# Fitting an antibody to S-adenosyl-L-homocysteine hydrolase

A surface that mixes hydrophobic side chains, acidic groups and exposed backbone poses a double problem: a binder must cover the nonpolar parts while replacing the hydrogen bonds that the polar parts make with water. Here an antibody Fv meets such a surface on S-adenosyl-L-homocysteine hydrolase from Arenibacterium arenosum. All structures and effects on binding described here come from computational prediction, not from experiment.

The target sequence, possibly a single domain of the protein, is: MVCMPQYELDAALVDWYGERALPGQDGDPTTVWVSPETGTWSVVRYRADGNGCVIASGEDWNKAATRPEVVAALSD

The starting antibody is: VH: EVKLVESGEGLVKPGGSLKLSCAASGFTFSIYRMSWVRQTPEKRLDWVAYISFGGGTTYYADTVKGRFTISRDNARNTLYLQMSSLKSEDTAMYYCTRLGLRITEARLDVWGTGTTVTVSS VL: DIVMTQSQKFMSTSVGDRVSVTCKASQNVYQLLAWYQQKSGQSPKVVIYSITNRASGVPDRFTGSGSGTDFTLTISNVQSEDLAEYFCHQLYSKPLTFGGGTKLEIK

A model of the two together, with the target as the first chain:
Amino acid sequence: MVCMPQYELDAALVDWYGERALPGQDGDPTTVWVSPETGTWSVVRYRADGNGCVIASGEDWNKAATRPEVVAALSD
Amino acid sequence: EVKLVESGEGLVKPGGSLKLSCAASGFTFSIYRMSWVRQTPEKRLDWVAYISFGGGTTYYADTVKGRFTISRDNARNTLYLQMSSLKSEDTAMYYCTRLGLRITEARLDVWGTGTTVTVSS
Amino acid sequence: DIVMTQSQKFMSTSVGDRVSVTCKASQNVYQLLAWYQQKSGQSPKVVIYSITNRASGVPDRFTGSGSGTDFTLTISNVQSEDLAEYFCHQLYSKPLTFGGGTKLEIK
Repeated sequence: MVCMPQYELDAALVDWYGERALPGQDGDPTTVWVSPETGTWSVVRYRADGNGCVIASGEDWNKAATRPEVVAALSD
Repeated sequence: EVKLVESGEGLVKPGGSLKLSCAASGFTFSIYRMSWVRQTPEKRLDWVAYISFGGGTTYYADTVKGRFTISRDNARNTLYLQMSSLKSEDTAMYYCTRLGLRITEARLDVWGTGTTVTVSS
Repeated sequence: DIVMTQSQKFMSTSVGDRVSVTCKASQNVYQLLAWYQQKSGQSPKVVIYSITNRASGVPDRFTGSGSGTDFTLTISNVQSEDLAEYFCHQLYSKPLTFGGGTKLEIK
């Protein structure tokens, strides 16, 4: 599980991986990041200690969004 | 079969120029970030340059900045390294490398066979 | 730049032994660390990524461990085909630097 300070994780997702947080996730337990260019995605949990952890990731977000393991990760 | 094949090897004098090419096959080249890595005669691996999947972002090691240019042609599945103002320290085997797609799989997951650059008086 | 240090350039071992190759980062690289194996005359190949994950086709006698700045590649039950040079590599911050390499020799 990849964990680092949330600013560093967010910057890496944007700058290295081309992923952007999907809109409309305020108040959710996790944040989904998706690359419009590659279709790759990351589900991030931001912890009270200031770290973000990637708890799930994959390819082809449109297909993945319906999979039970991804839906469970979004709810956790 | 996923493959990366470099070409453009050469013997050049200090101050000279050389362009390396890397032909990619067996995967969707346009969605992968790519790097050039070189291996010196002493077997040290030096990261040389990086390019984003669209080519809009590049990064260079300080030792080559201003002298080398990484570029890509996604329509031709080809990565390039234009080298100028070559120094003897640039003598190495140059590898084309593919970065993993996701932060959870960060690695150079495909390496080419390498092409030799020799800079000698 | 993040300096990756492999303090031993050479290690000798025997078939069946257990050997550990160490790597230190000059600053925290989190889980963004990989290990490469290079056999004579070949390109490097990834064997471990994200500190602990084995690449496809890599035997389970290869294990990665460590965290933050201190990392170890352990080969249990060493085989003659494990004769190679091993490099650590950080993918956290540009430039993406490598360790200096550790050459494993089989007695």

Numbering is sequential along each chain and follows no antibody convention. Initially, heavy-chain CDR-H3 reaches target L13, Y17 and the strands bearing T40, S57 and E59. CDR-H1 and CDR-H2 lie between target W16 and the E37 loop, while light-chain CDR-L1 covers the target's N-terminus. Each mutant is compared with its parent, the best design up to that point.

## The heavy-chain loops over the helix and strands

When heavy-chain F53G is introduced, predicted binding improves. Phenylalanine rests against target G18, E37 and T38, whereas glycine makes no lasting contact. However, heavy-chain R33 gains a salt bridge to target E37 and a hydrogen bond to the Y17 backbone, and heavy-chain Y50 bonds to the target W16 backbone. Removing the ring may let these polar groups approach, outweighing lost contacts with target V2 and E8. This mutant becomes the parent.

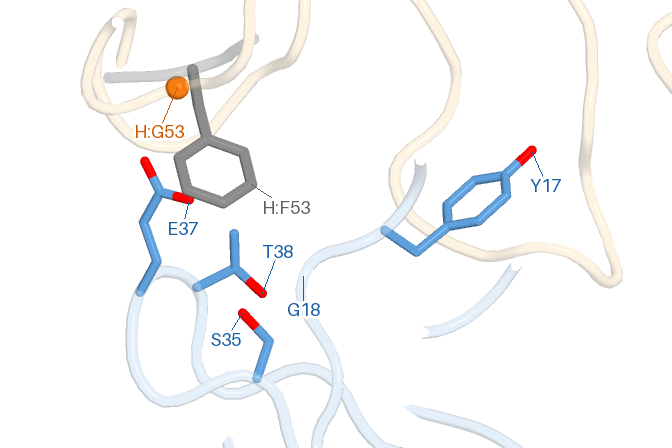
Heavy-chain F53G, with the old residue in gray, the new in orange, and target residues including G18, E37 and T38 in blue. These views use one predicted model apiece and draw its polar contacts as dashes; the text goes by what most predictions agree on, which may be fewer bonds.

Relative to the parent, heavy-chain R102I makes the modelled interaction weaker. Isoleucine still touches target T40 and G58 but cannot donate arginine's hydrogen bond to the S57 backbone. The polar contacts just gained by heavy-chain R33 and Y50 also disappear, suggesting that arginine helps seat the antibody. It is retained.

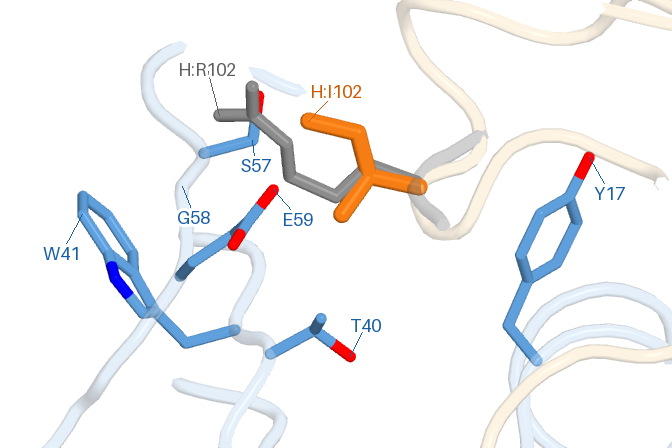
Heavy-chain R102I beside target T40, S57 and G58.

With heavy-chain I103W, predicted binding deteriorates sharply. Isoleucine nestles against target L13 and Y17, whereas the mutant cannot be placed reliably on the target. The indole is plausibly too large for this hydrophobic patch, and isoleucine stays.

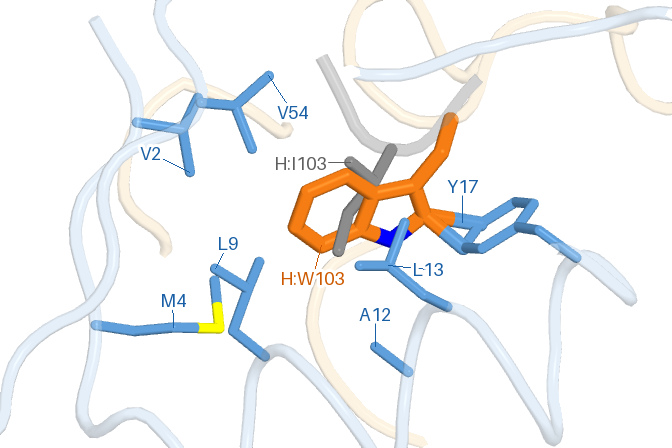
Heavy-chain I103W among target V2, L13, Y17 and V54.

Heavy-chain L101Y is predicted to be a major setback. Leucine leans on target T40, but tyrosine yields no trustworthy complex from which to read contacts. A rigid ring may fit poorly against this strand, and the parent stands.

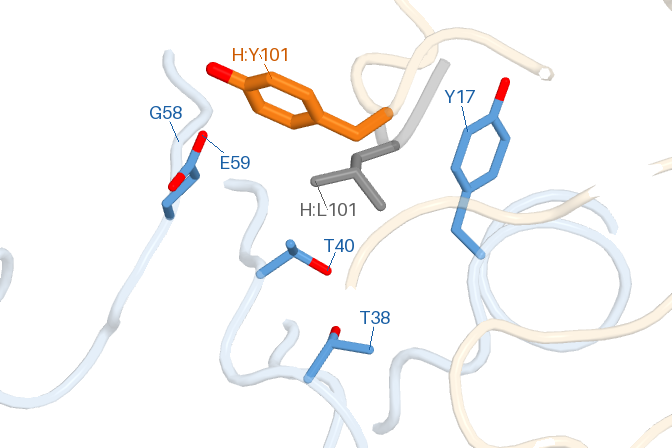
Heavy-chain L101Y near target T38, T40 and E59.

The computed effect of heavy-chain G54V on binding is essentially neutral. Glycine only grazes target E37, and valine makes fuller contact, but a hydrocarbon presumably offers little to a carboxylate. The mutation is not carried forward.

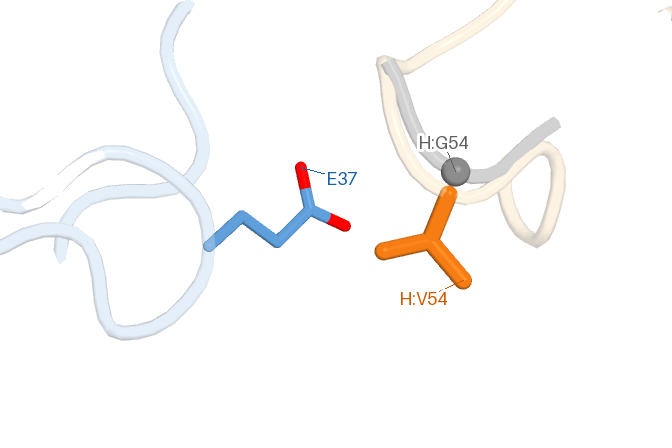
Heavy-chain G54V next to target E37.

## The N-terminal segment and the hydrophobic patch

Introduced together, light-chain Y30S/L32E greatly impair predicted binding. The parent's tyrosine covers target M4 and P5, and its leucine also touches M4. Serine instead bonds to the target C3 backbone, which light-chain Q31 releases, and glutamate lies against target V2. The salt bridge to target E37 is lost too. Uncovering M4 is a plausible cost, although neither mutation is tested alone, and both are discarded.

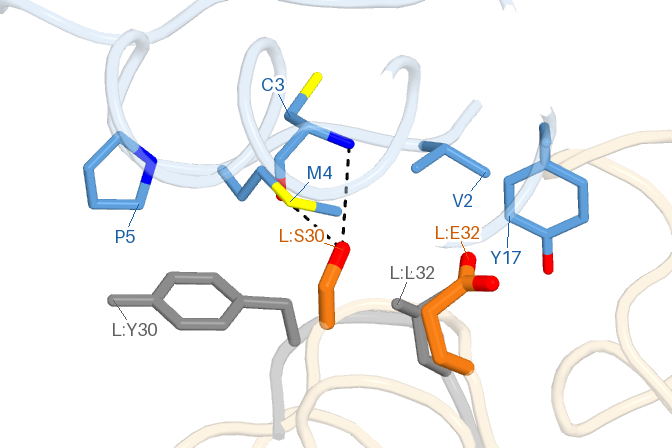
Light-chain Y30S/L32E along target V2, C3, M4 and P5.

When heavy-chain G100R/I103M is introduced, modelled binding is severely weakened. In the parent, glycine just brushes target Y17 and isoleucine meets L13 and Y17; the mutant has no dependable bound arrangement. Crowding around Y17 is possible, but either mutation could be responsible, and neither is kept.

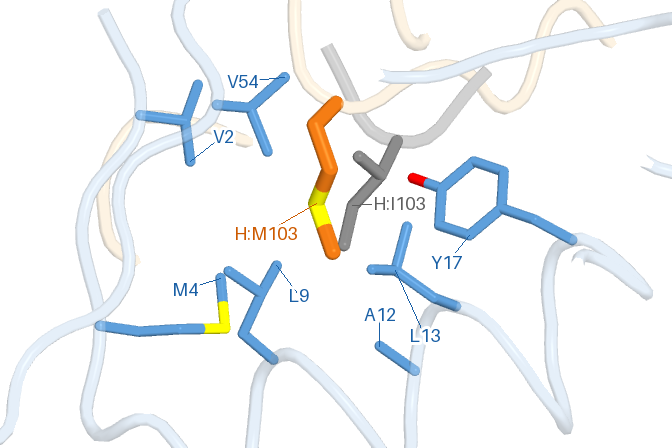
Heavy-chain I103M with target L9, L13 and Y17.

Heavy-chain I103T makes the predicted interaction far weaker than the parent's and is rejected. Its placement is too uncertain to assign contacts. Threonine branches like isoleucine but is shorter and polar, so, taken with the tryptophan result, target L13 and Y17 appear to need a hydrophobic partner of closely matched size.

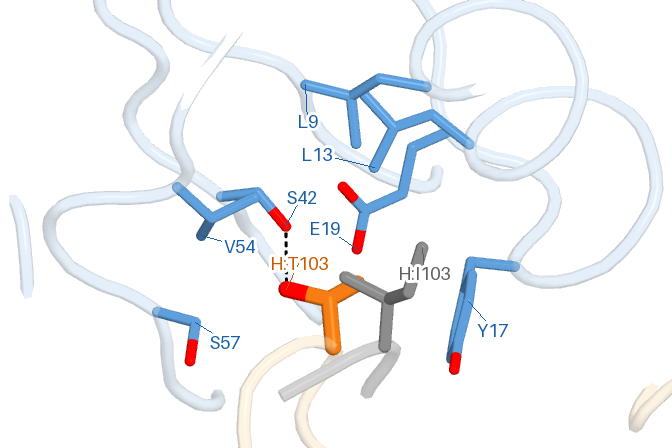
Heavy-chain I103T with target L13, Y17, S42 and V54.

## The strands around target T40 and E59

With heavy-chain L101R, predicted binding improves. Arginine preserves leucine's contact with target T40, forms a salt bridge with E59 and hydrogen-bonds to the T38 backbone. Its flexible stem and charged tip seem to suit a strand surface bordered by an acid. Elsewhere, heavy-chain Y59 bonds to the target D15 backbone and heavy-chain I103 regains target V2. This mutant becomes the parent.

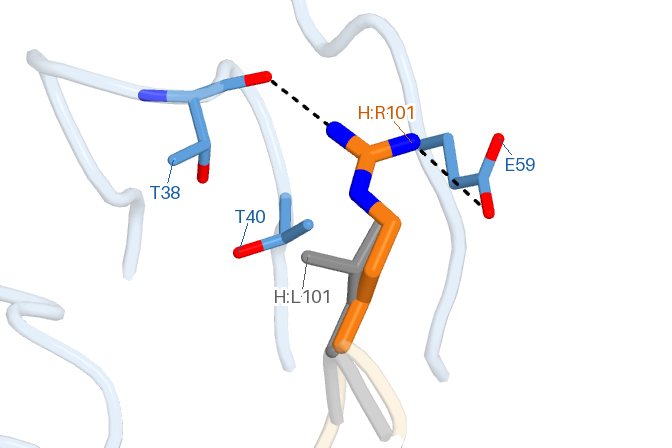
Heavy-chain L101R beside target T38, T40 and E59.

Heavy-chain R101H is expected to be a large setback. Histidine still lies against target T40 and E59, but the salt bridge and the bond to T38 vanish, as does the bond from heavy-chain R102 to target S57. A short, mostly neutral ring apparently cannot replace arginine's reach and charge, so arginine remains.

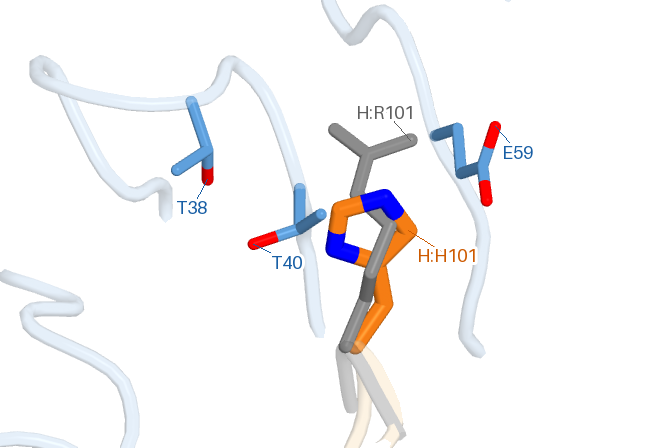
Heavy-chain R101H beside target T38, T40 and E59.

## Both chains around target W16, Y17 and the N-terminus

The predicted effect of heavy-chain G100S with light-chain Q31L is strongly detrimental. Serine, like glycine, scarcely reaches target Y17. Leucine keeps glutamine's contact with target V2 but loses M1 and the hydrogen bond to the C3 backbone. That bond is a plausible cause, although a cost from serine cannot be excluded. The pair is dropped.

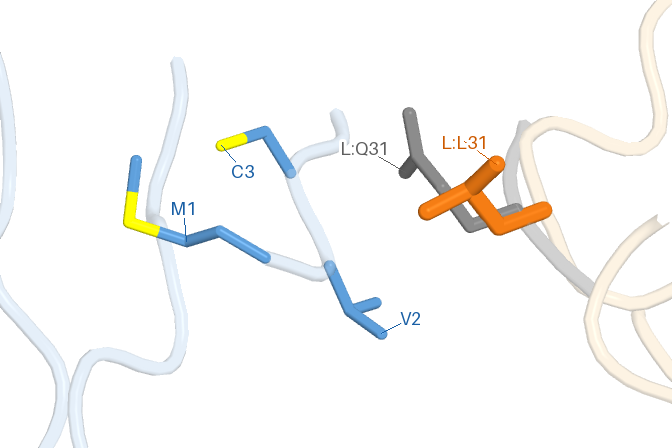
Light-chain Q31L against target M1, V2 and C3.

Introduced together, heavy-chain I103P and light-chain L96Q severely impair computed binding. The original isoleucine contacts target V2, L13 and Y17, and the leucine contacts W16; no reliable complex emerges for the mutant. Proline may distort the loop and glutamine may be too polar beside tryptophan, but their effects cannot be separated. Neither is adopted.

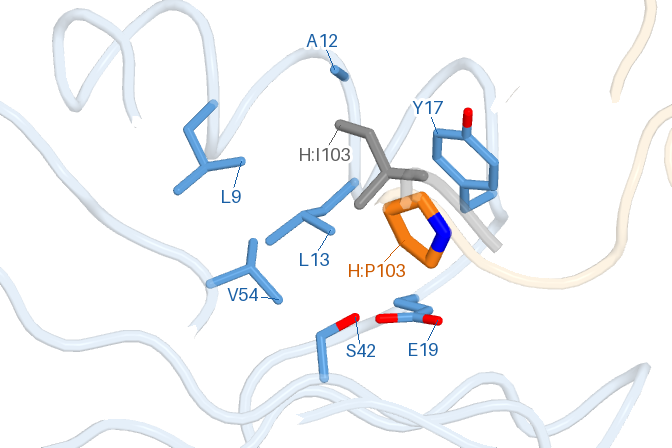
Heavy-chain I103P near target L13, Y17 and V54.

When heavy-chain Y50K is introduced, predicted binding is greatly weakened. Lysine, like tyrosine, touches target W16 and bonds to its backbone, so the direct contacts do not explain the loss. Heavy-chain Y59 and I103 do slip off target W16 and V2, respectively, hinting that the ring organizes its surroundings. Tyrosine is kept.

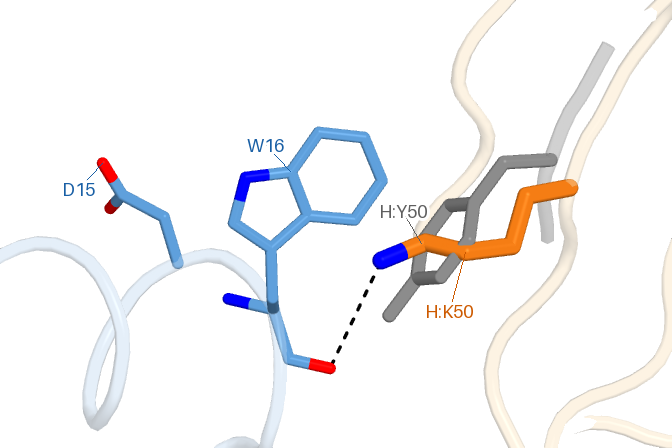
Heavy-chain Y50K beside target D15 and W16.

Relative to the parent, heavy-chain R102K with light-chain L32R makes the modelled interaction much weaker. Lysine loses target T40 and, like isoleucine before it, the S57 backbone bond. The new light-chain arginine keeps target M4 and gains a hydrogen bond to Y17, yet brings charge into a largely nonpolar setting. Either change could be costly, and both are set aside.

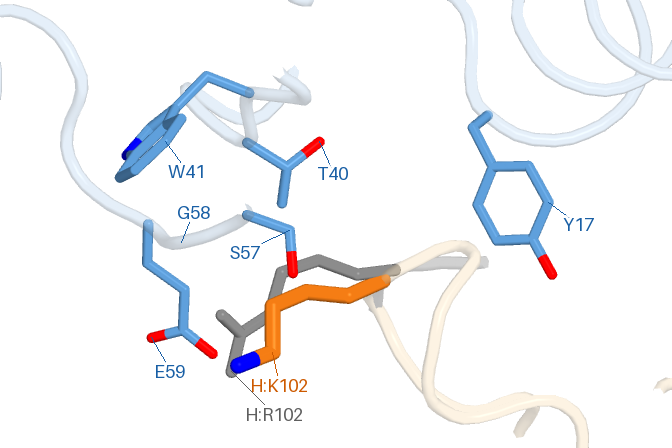
Heavy-chain R102K over target T40, S57, G58 and E59.

With heavy-chain R33Y, predicted binding deteriorates. Arginine bonds to the backbone of target W16 and Y17, whereas tyrosine bonds to that of D15 and G18 and spreads across the helix end. Heavy-chain Y59 meanwhile loses its bond to target D15 and its contact with W16. A cation may better suit the carbonyls at the end of a helix, and arginine stays.

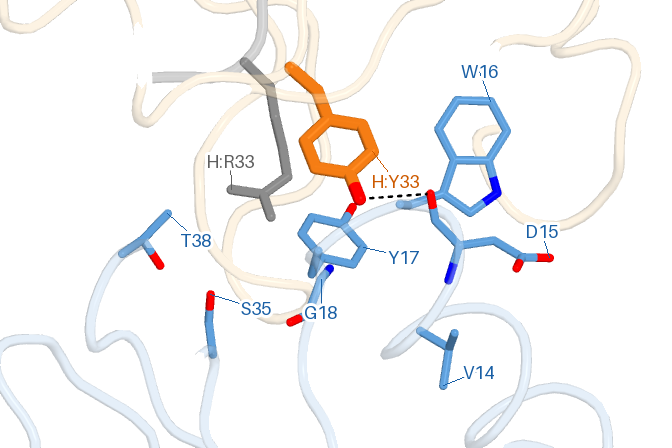
Heavy-chain R33Y at target D15, W16, Y17 and G18.

Light-chain Y30M is predicted to be a setback. Methionine covers target M4 and P5 as tyrosine does, but light-chain Q31 loses its bond to the target C3 backbone. The ring may help hold CDR-L1 in register, and it is retained.

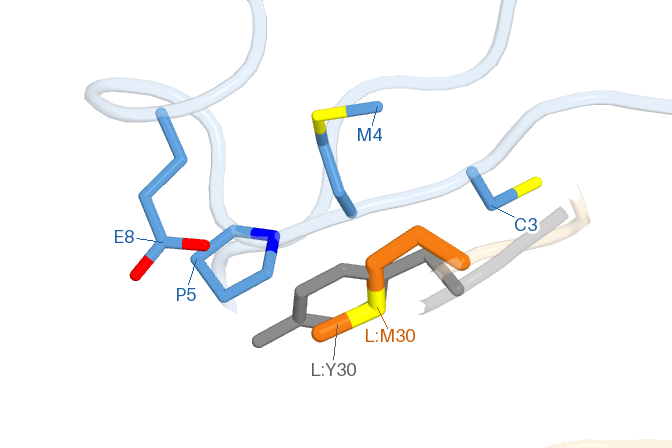
Light-chain Y30M alongside target C3, M4 and P5.

## The loops at the edges of the site

The computed effect of heavy-chain G53S/G54N on binding is favorable. Neither glycine in the parent engages the target consistently, whereas serine and asparagine both hydrogen-bond to target E37. Small donors appear to suit this carboxylate better than the phenylalanine or valine seen earlier, although the gain belongs to the pair. This mutant becomes the parent.

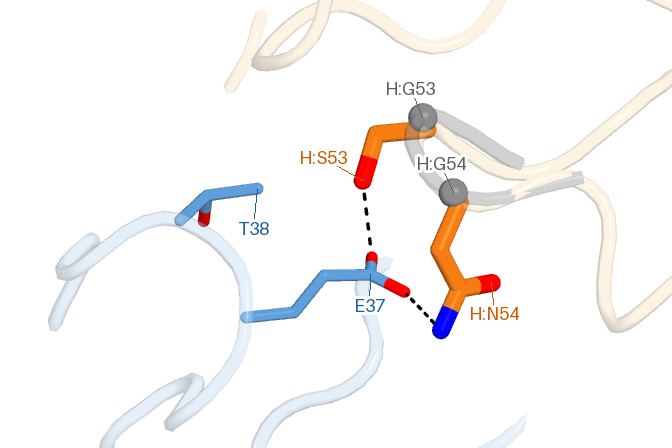
Heavy-chain G53S/G54N facing target E37 and T38.

When introduced into this parent, light-chain Q31F impairs predicted binding. Phenylalanine lies across target V2, C3 and M4 but gives up glutamine's M1 contact and C3 backbone bond. Added nonpolar contact apparently does not repay that loss, which the leucine variant shares, and glutamine remains.

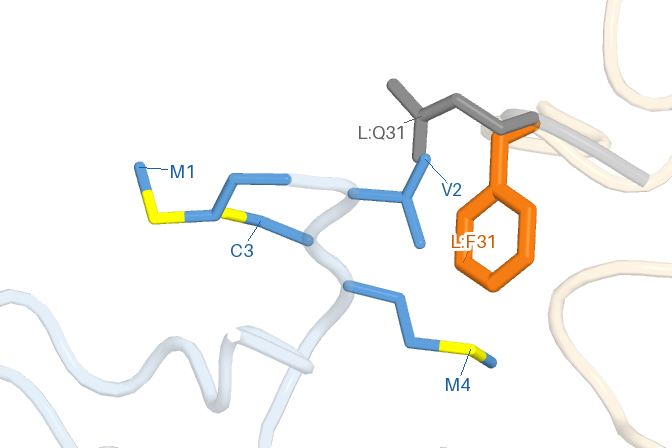
Light-chain Q31F against target M1, V2, C3 and M4.

## The interface as a whole

The best design carries heavy-chain F53S/G54N/L101R with an unchanged light chain, and it is predicted to bind far better than the starting antibody, through a confidently modelled interface.

Its sequence is: VH: EVKLVESGEGLVKPGGSLKLSCAASGFTFSIYRMSWVRQTPEKRLDWVAYISSNGGTTYYADTVKGRFTISRDNARNTLYLQMSSLKSEDTAMYYCTRLGRRITEARLDVWGTGTTVTVSS VL: DIVMTQSQKFMSTSVGDRVSVTCKASQNVYQLLAWYQQKSGQSPKVVIYSITNRASGVPDRFTGSGSGTDFTLTISNVQSEDLAEYFCHQLYSKPLTFGGGTKLEIK

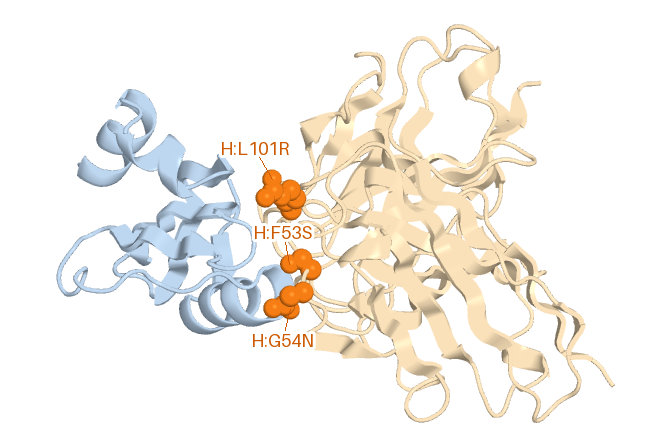
The final complex, with the target pale blue, the antibody pale orange, and side chains that differ from the start as orange spheres.

The predictions favor a closely fitted hydrophobic center surrounded by hydrogen-bond donors. At the center, they prefer isoleucine at heavy-chain 103 against target L13 and Y17, and tyrosine at heavy-chain 50 against target W16. Around it, they favor heavy-chain arginines at 101 for target E59, at 102 for the target S57 backbone and at 33 for the helix end, with small polar residues at 53 and 54 for target E37. The target's N-terminus is best served by light-chain Y30 over target M4 and P5 and light-chain Q31 bonding to the target C3 backbone.

The changes to avoid, according to the models, are rings at heavy-chain 53 and 101, bulkier or polar residues at heavy-chain 103, and exchanging a bond to the target backbone for nonpolar contact. The predictions also lean toward keeping heavy-chain G100 and light-chain L32 and L96, though the evidence for these comes only from paired mutations.